Antibody Fv design against the bacterial toxin RatA

This site on ribosome association toxin RatA posed a problem of mixed chemistry. Its helices presented a tryptophan and an arginine side by side, with acidic residues close by and a strand alongside. A binder had to cover the nonpolar surfaces while accommodating charges of both signs.

Target sequence: MPFVKETVYINAPPEKVYDVIADVENFWRFSNLIKSITASGAATYHWIVNVYGIELEWEAKVVENIKPTRFAWESISGVENSGAYILESTKDGTNVIFSMEYHLPNLILEKLAQVVTGGFMEKVASEILANVKKELEVS

Starting Fv: VH: EVQLQESGPSLVKPSQTLSLTCSVTGDSITSGVWNWIRKFPGNKLEYMGYIRSGDFTYYNPSLESRISITRDTSKNQYYLQLNSVTTEDTATYFCARVKNQPSLDYWGQGTTLTVSS VL: QAVVTQESALTTSPGETVTLTCRSSTGAVGDDNNANWVQEKPDHLFTGLIGGTSNRIPGVPARFSGSLIGDKAALTITGAQTEDEAIYFCALFYNLDWVFGGGTKLTVL

Here is the predicted structure of the unmutated complex.
Amino acid sequence: MPFVKETVYINAPPEKVYDVIADVENFWRFSNLIKSITASGAATYHWIVNVYGIELEWEAKVVENIKPTRFAWESISGVENSGAYILESTKDGTNVIFSMEYHLPNLILEKLAQVVTGGFMEKVASEILANVKKELEVS
Amino acid sequence: EVQLQESGPSLVKPSQTLSLTCSVTGDSITSGVWNWIRKFPGNKLEYMGYIRSGDFTYYNPSLESRISITRDTSKNQYYLQLNSVTTEDTATYFCARVKNQPSLDYWGQGTTLTVSS
Amino acid sequence: QAVVTQESALTTSPGETVTLTCRSSTGAVGDDNNANWVQEKPDHLFTGLIGGTSNRIPGVPARFSGSLIGDKAALTITGAQTEDEAIYFCALFYNLDWVFGGGTKLTVL
């Protein structure tokens, strides 16, 4: 099962970093690929993502919500994915470790291979973390 | 029904600080993204920035040295401060909401500010 | 930074279908730019019409629709009415920021 892991250092306290990450319905702002995120039940969110014209859709449930250190989810329908944010406090900030396991149908992988090179998911994750950093360091 | 209303001075002198208030009724500013946008003479719109839950802000880089956006959730109001204004800051200022999806759905009626000696 | 370009003016007639377009200097406009369409009527009356490229904001008449046409975002008014005479702005979302087009003045004669 494909896997992505990315890290970023953010000059902000882990409590503030966690508050951004755990505000799931507003997370669409950190990637132009995320079309919408809507609460659909207790700790459950409906995600719609568009990747170069390819629409991906899933339900995700928050399975760990341990402020300010760990935020984790699992898909319960649609595109299969699960992952976590691990936050490590430092003297002046926070190390953020994002990891995700996912499964894309072969037809979607074939379409993506026509328009992207290797490392696409790593680039997307890195861009998300950079935008999270951007909001937190200019606030 | 959600309503946003801008208020503040209509005239400010160059080098002074502009201060505007957006009053919100029909929704709570404790959630959602609360924006400032201005319209210059000649129909040019400029996105200025926002404040949202957790007091997180974003400012247009062209304004970042001069702009501050704050809120008072007990009054259900958010504020714009723009320092060191010039005649180039003469515009109509609007507040607008984004909530749950990337839609600027409700706008205030605007307040016109003139920067003049 | 991106420059967002719209037609400066368009003329239509009551009952006609008219399409306004929104172009980005950085390349093709996609769903990821979350195109918004807002209407300005006299005395700075701004009303959101479309967000997220195609999502009609609640209360907006069904004659307004948003889409992508080629490499542009588009607002289509199917069966234009005299009250649709207004300035229409598009806005594209870029990494926490919104970039507005110059607006299209729609005249309904």
């Amino acid at each position: 099962m494909p896997f992505v892991k990315e890290t970023v250092y953010i000059n902000a306290p882990p409590e503030k970093v966690y508050d951004v990450i755990a505000d799931v319905e507003n997370f669409w702002r950190f990637s132009n690929l995320i079309k919408s995120i809507t609460a659909s039940g207790a700790a459950t969110y409906h995600w719609i993502v568009n990747v170069y014209g390819i629409e991906l859709e899933w339900e995700a449930k928050v399975v760990e919500n341990i402020k300010p250190t760990r935020f984790a989810w699992e898909s319960i329908s649609g595109v299969e994915n699960s992952g976590a944010y691990i936050l490590e406090s430092t003297k002046d900030g926070t190390n953020v470790i994002f990891s995700m396991e996912y499964h894309l149908p072969n037809l979607i992988l074939e379409k993506l291979a026509q328009v992207v090179t290797g490392g696409f998911m790593e680039k997307v994750a890195s861009e998300i973390l950079a935008n999270v950093k951007k909001e937190l360091e200019v606030s | 029904e959600v309503q946003l209303q801008e208020s503040g001075p209509s005239l400010v002198k160059p080098s002074q600080t502009l201060s505007l208030t957006c009053s919100v009724t029909g929704d709570s500013i404790t959630s959602g993204v609360w924006n400032w946008i201005r319209k210059f003479p000649g129909n040019k719109l400029e996105y200025m920035g926002y404040i949202r839950s957790g007091d997180f802000t974003y400012y247009n880089p062209s304004l970042e040295s001069r702009i501050s956006i704050t809120r008072d959730t007990s009054k259900n109001q958010y504020y714009l401060q723009l320092n060191s204004v010039t005649t180039e800051d003469t515009a109509t200022y609007f507040c607008a909401r984004v909530k749950n999806q990337p839609s600027l759905d409700y706008w205030g009626q605007g307040t016109t500010l003139t920067v003049s000696s | 930074q991106a420059v967002v370009t719209q037609e400066s003016a368009l003329t239509t007639s009551p009952g006609e279908t008219v399409t306004l377009t929104c172009r980005s200097s950085t390349g093709a406009v996609g769903d990821d730019n979350n195109a918004n369409w807002v209407q300005e009527k006299p005395d700075h009356l701004f009303t959101g019409l479309i967000g997220g490229t195609s999502n009609r904001i609640p209360g907006v008449p069904a004659r307004f629709s948003g889409s992508l046409i080629g490499d542009k975002a588009a607002l289509t008014i199917t069966g234009a009415q005299t009250e649709d005479e207004a300035i229409y702005f598009c806005a594209l979302f870029y990494n926490l920021d919104w970039v507005f087009g110059g607006g299209t003045k729609l005249t309904v004669l």

Structures and effects on binding alike were computed rather than measured, each verdict reflecting how a structure prediction model rated the interface. Numbering is sequential along each chain rather than by an antibody scheme, and binder residues are marked heavy or light.

Step 1. Heavy Arg52Ser, in CDR-H2, was predicted to improve binding greatly over the starting design. The arginine had formed salt bridges with target Asp23 and Glu135, but had also pressed its positive charge against target Arg29. Serine hydrogen-bonded to Arg29 instead. Further hydrogen bonds appeared from heavy Ser53 to target Asn26, and from heavy Asn100 to target Glu25 and the Ile37 backbone. Relief of repulsion and crowding probably outweighed the lost salt bridges. This variant became the current lead.

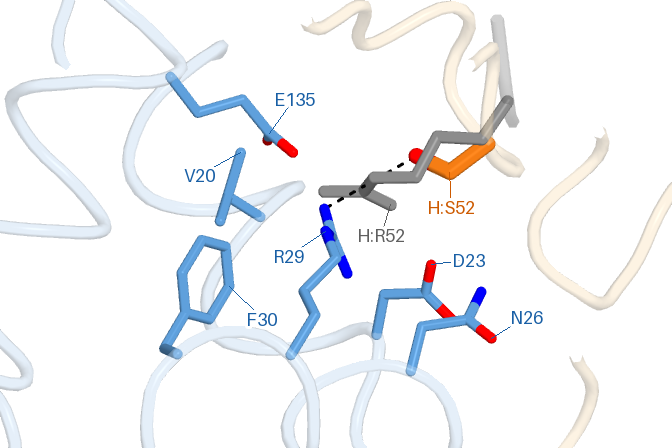
Heavy Arg52Ser beside target Asp23, Arg29 and Glu135, with the old side chain gray, the new one orange and target residues blue. Each close-up shows one of several predicted models, with close polar atoms joined by dashes; the text goes by what most predictions agree on, which may be fewer bonds.

Step 2. Heavy Val98Leu in CDR-H3, together with light Asp32Gln in CDR-L1, was far inferior to the current lead by the score. The valine had rested against target Trp28, while the aspartate had touched target Asn32 and made a backbone hydrogen bond to it. The variant could not be placed reliably on the target. Longer side chains may have crowded these contacts, but neither substitution could be blamed individually, and both were dropped.

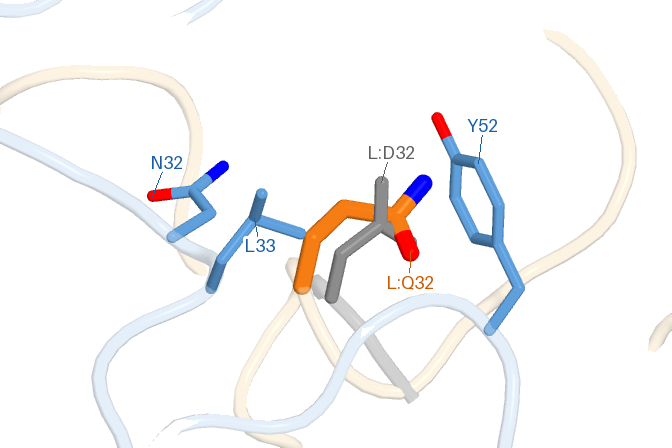
Light Asp32Gln laid onto the earlier design's pose, near target Asn32, Leu33 and Tyr52.

Step 3. Light Asp32Ala was predicted to be neutral. Alanine kept both the packing and the backbone hydrogen bond with target Asn32, suggesting that the carboxylate contributed little. New contacts from light Asp31 to target Asn50 and from light Asn95 to the target Asn32 backbone brought no net advantage, so the current lead stood.

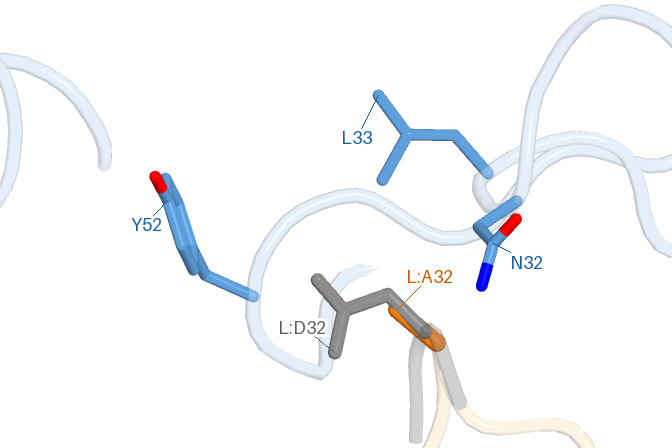
Light Asp32Ala with target Asn32, Leu33 and Tyr52.

Step 4. With heavy Val33Asp in CDR-H1 and heavy Asn100Leu in CDR-H3, predicted affinity was much lower. Val33 had lain against target Trp28, and Asn100 had hydrogen-bonded to target Glu25 and the Ile37 backbone. No dependable binding mode emerged. A charge beside the tryptophan ring could have been costly, as could a leucine unable to make side-chain hydrogen bonds, but the effects were not separated. Neither was kept.

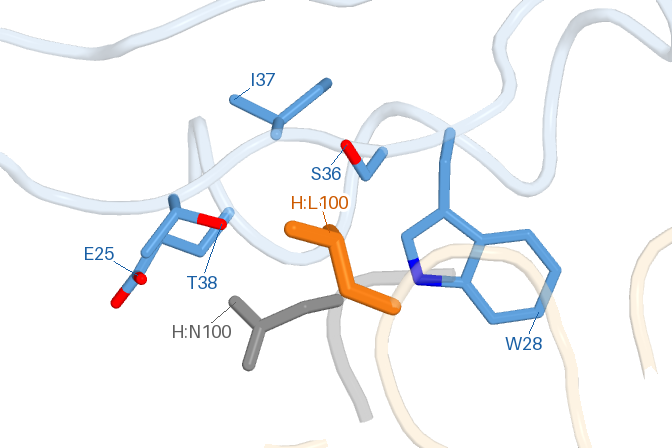
Heavy Asn100Leu overlaid on the earlier design's pose, near target Glu25, Trp28 and Ile37.

Step 5. Heavy Tyr58Gly, in CDR-H2, was predicted to be strongly deleterious and was discarded. The tyrosine had only grazed target Lys134, and glycine made no consistent contact. Hydrogen bonds from heavy Ser52 to target Arg29 and from light Gly52 to target Lys35 disappeared, while heavy Val33 met target Arg29. So slight a direct contact hardly explained the result; flexible glycine may have removed support for the loop.

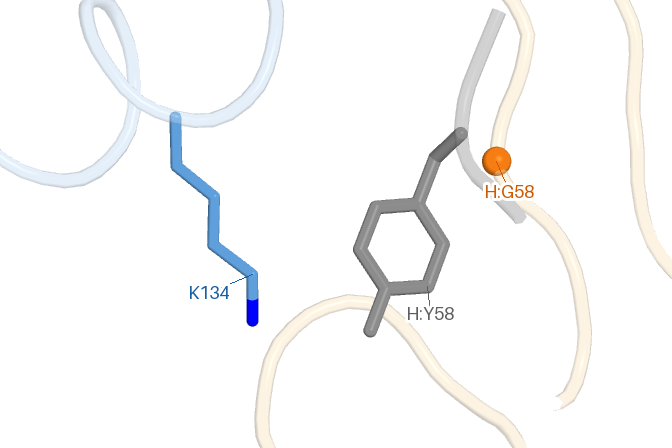
Heavy Tyr58Gly beside target Lys134.

Step 6. Combining heavy Val98Ile with light Leu96Ala, in CDR-L3, was predicted to impair binding severely. The leucine had spanned target Arg29, Phe30, Lys134 and Glu135, and the valine had adjoined target Trp28. The variant's placement was uncertain. Alanine probably covered too little surface, although extra bulk at heavy position 98 might also have been responsible. The current lead was retained.

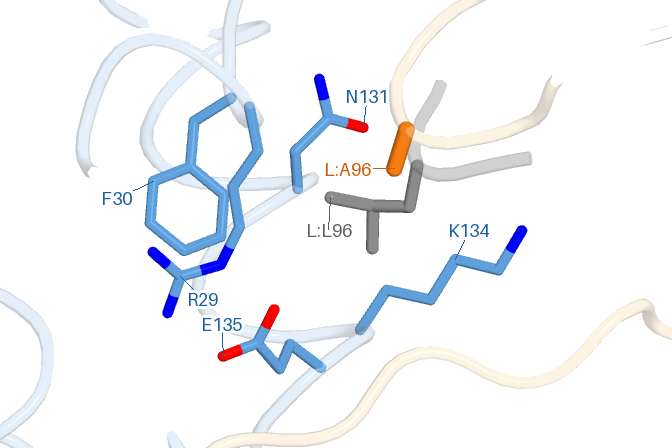
Light Leu96Ala among target Arg29, Phe30, Lys134 and Glu135.

Step 7. Light Phe93Ser, in CDR-L3, gave far lower predicted affinity and was set aside. Phenylalanine had packed against target Trp28 and Arg29 and made a backbone hydrogen bond to target Asn32. With serine, the model found no convincing arrangement. An aromatic ring suits both an indole and an arginine side chain, and a small polar group presumably could not replace it.

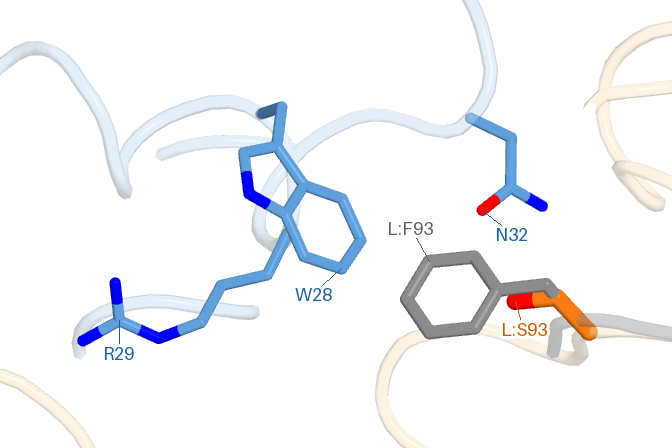
Light Phe93Ser placed on the earlier design's pose, with target Trp28, Arg29 and Asn32.

Step 8. Heavy Ser52Gln plus heavy Pro102Arg, the latter in CDR-H3, proved markedly inferior by the score. The serine had hydrogen-bonded to target Arg29 and the proline had sat against target Trp28; the new contacts could not be assigned with confidence. Glutamine may have crowded Arg29, or arginine may have disturbed the loop at Trp28. The pair left this unresolved and was not carried forward.

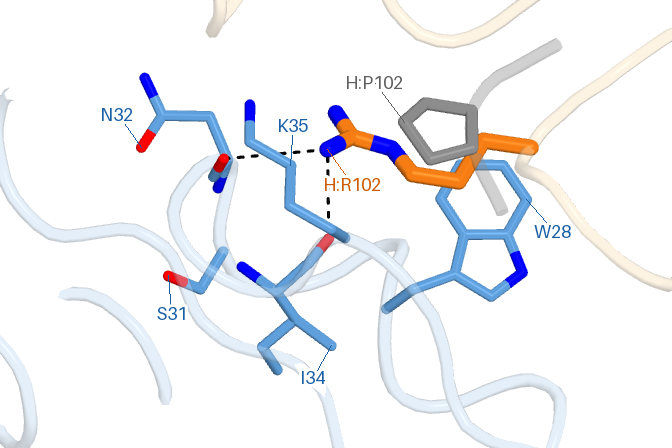
Heavy Pro102Arg near target Trp28, Asn32 and Lys35.

Step 9. For heavy Tyr50Arg, in CDR-H2, the predicted effect was highly deleterious. Tyrosine had both packed against and hydrogen-bonded to target Arg29 and Glu135, its neutral hydroxyl suiting either charge. The arginine variant had no well-defined pose and was rejected. Any attraction to Glu135 was plausibly outweighed by repulsion from Arg29 and loss of the ring.

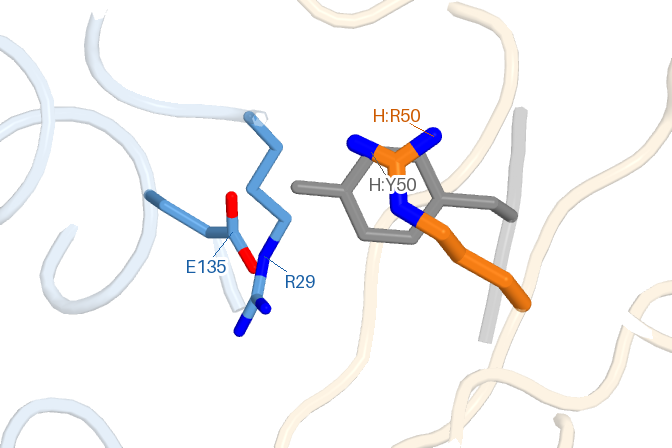
Heavy Tyr50Arg with target Arg29 and Glu135.

Step 10. Heavy Pro102Thr was predicted to impair binding greatly, leaving the current lead in place. Threonine still touched target Trp28, and contacts formed elsewhere with target Lys35, Ser36 and Tyr52. However, heavy Tyr50 and Ser52 lost their hydrogen bonds to target Arg29, and heavy Phe56 left target Lys16. Proline's rigidity may have held CDR-H3 in a shape that also let CDR-H2 sit well.

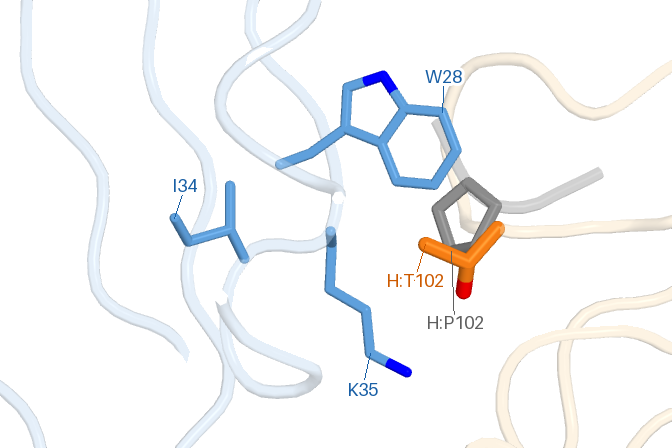
Heavy Pro102Thr beside target Trp28, Ile34 and Lys35.

Step 11. After heavy Asn100Lys, predicted affinity was much lower. Lysine formed a salt bridge with target Glu25 and kept the backbone-to-backbone hydrogen bond with target Ile37, but lost asparagine's additional bond to that backbone. A short amide serving both partners apparently fitted better than a long, flexible cation. Asparagine stayed.

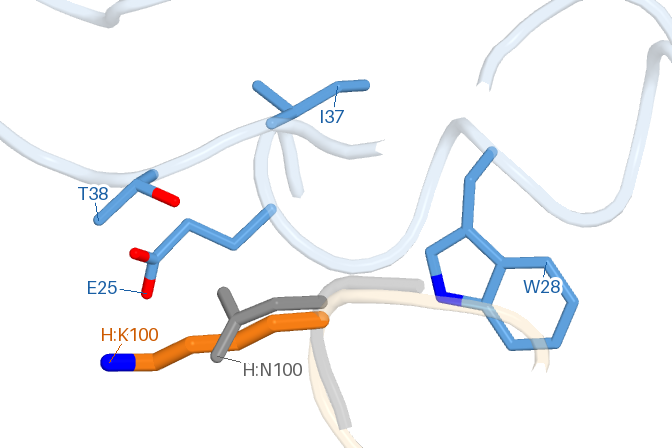
Heavy Asn100Lys near target Glu25, Trp28 and Ile37.

Step 12. Heavy Thr57Ala, in CDR-H2, was inferior by the score and was not adopted. Threonine had only brushed target Glu135, and alanine made similarly faint contact with target Glu135, Val138 and Ser139. These contacts did not explain the decline.

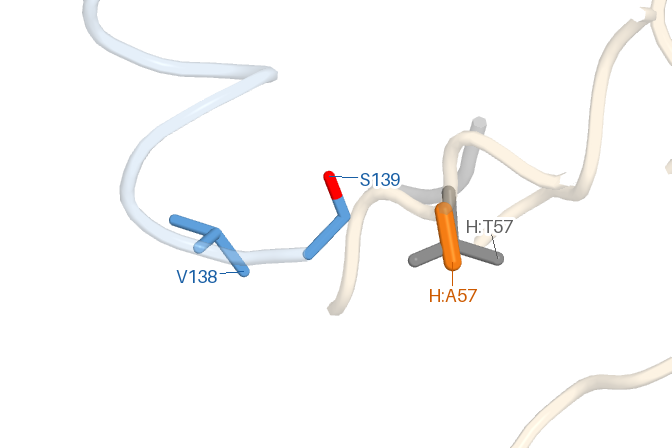
Heavy Thr57Ala with target Val138 and Ser139.

Step 13. Heavy Gln101Ser in CDR-H3 and light Asn95Ser in CDR-L3 were together predicted to be beneficial. Heavy Ser101 packed against target Ser36, as glutamine had. Light position 95 exchanged a backbone hydrogen bond to target Lys134 for backbone and side-chain bonds to target Asn32. Light Leu96 gained a backbone-to-backbone bond with target Arg29, while heavy Ser52 lost its bond to that residue. The rearranged CDR-L3 contacts offered a plausible explanation, though neither substitution was tested alone. Both entered the current lead.

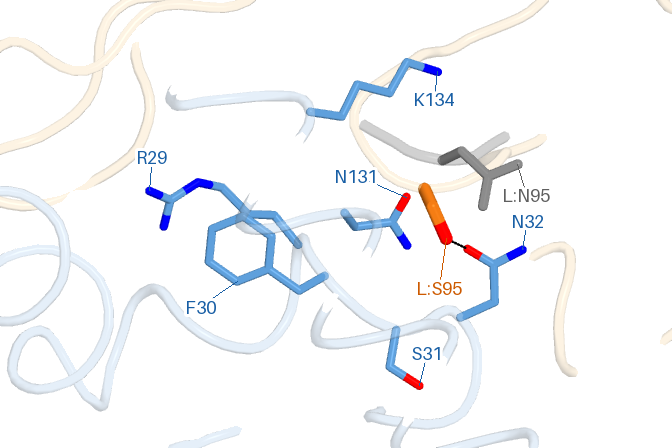
Light Asn95Ser among target Arg29, Asn32, Asn131 and Lys134.

Step 14. Heavy Ser101Arg left predicted affinity essentially unchanged from the current lead. Arginine lay against target Ser36, as serine and glutamine had, suggesting that this position tolerated differences in size and charge. Serine was retained.

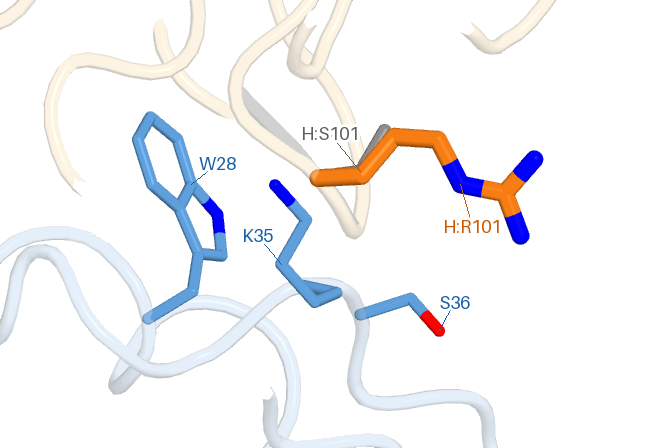
Heavy Ser101Arg beside target Trp28, Lys35 and Ser36.

Step 15. Light Phe93Ala was predicted to be severely deleterious and was not kept. It removed the ring that had covered target Trp28 and Arg29, and no reliable complex was obtained. Since nonpolar alanine fared like polar serine, the missing ring was the likelier cause in both cases.

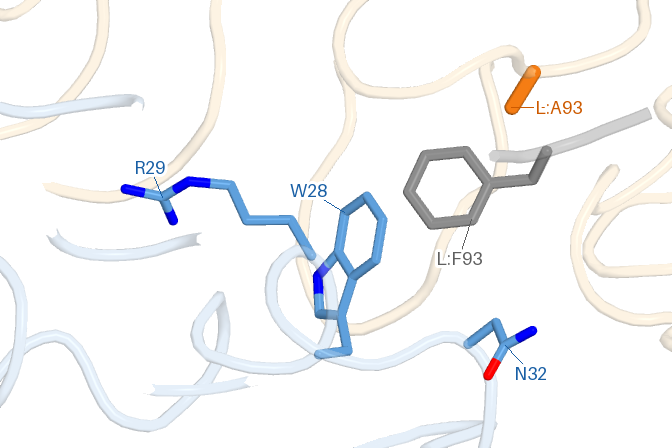
Light Phe93Ala with target Trp28, Arg29 and Asn32.

The best design overall came from step 13 and carried heavy Arg52Ser, heavy Gln101Ser and light Asn95Ser. It was far superior to the start by the score, with a confidently predicted interface.

Final Fv: VH: EVQLQESGPSLVKPSQTLSLTCSVTGDSITSGVWNWIRKFPGNKLEYMGYISSGDFTYYNPSLESRISITRDTSKNQYYLQLNSVTTEDTATYFCARVKNSPSLDYWGQGTTLTVSS VL: QAVVTQESALTTSPGETVTLTCRSSTGAVGDDNNANWVQEKPDHLFTGLIGGTSNRIPGVPARFSGSLIGDKAALTITGAQTEDEAIYFCALFYSLDWVFGGGTKLTVL

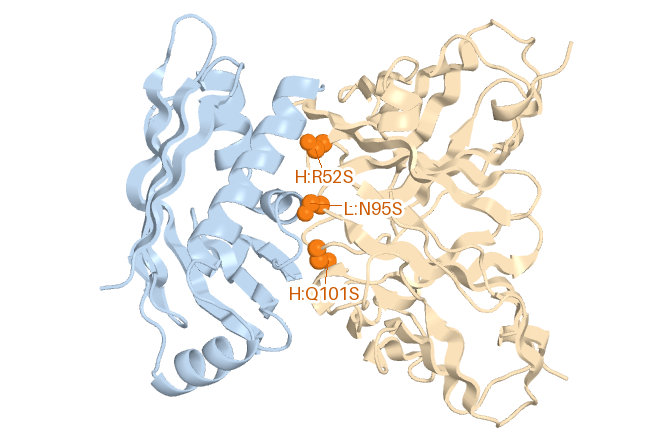
The whole final complex, with the target pale blue, the binder pale orange and the side chains that differ from the start as orange spheres.

The predictions favored nonpolar cover for target Trp28 and uncharged neighbors for target Arg29. That meant an aromatic ring at light 93, proline at heavy 102, tyrosine at heavy 50 and a small neutral residue at heavy 52, whose own hydrogen bond appeared dispensable. The valines at heavy 33 and 98 and the leucine at light 96 also seemed worth keeping, though they were changed only in pairs. Heavy Phe56 covered a patch including target Val20 and Leu136 but was never varied.

Among the polar contacts, the predictions favored short hydrogen-bonding side chains: asparagine at heavy 100 for target Glu25 and Ile37 and, less certainly, serine at light 95 for target Asn32. Light 32 accepted alanine and heavy 101 accepted arginine, whereas heavy Thr57 and Tyr58 mattered despite little direct contact. The changes to avoid, by these predictions, were placing positive charge beside target Arg29, trading the heavy Asn100 amide for a salt bridge, and removing the rings that packed against target Trp28.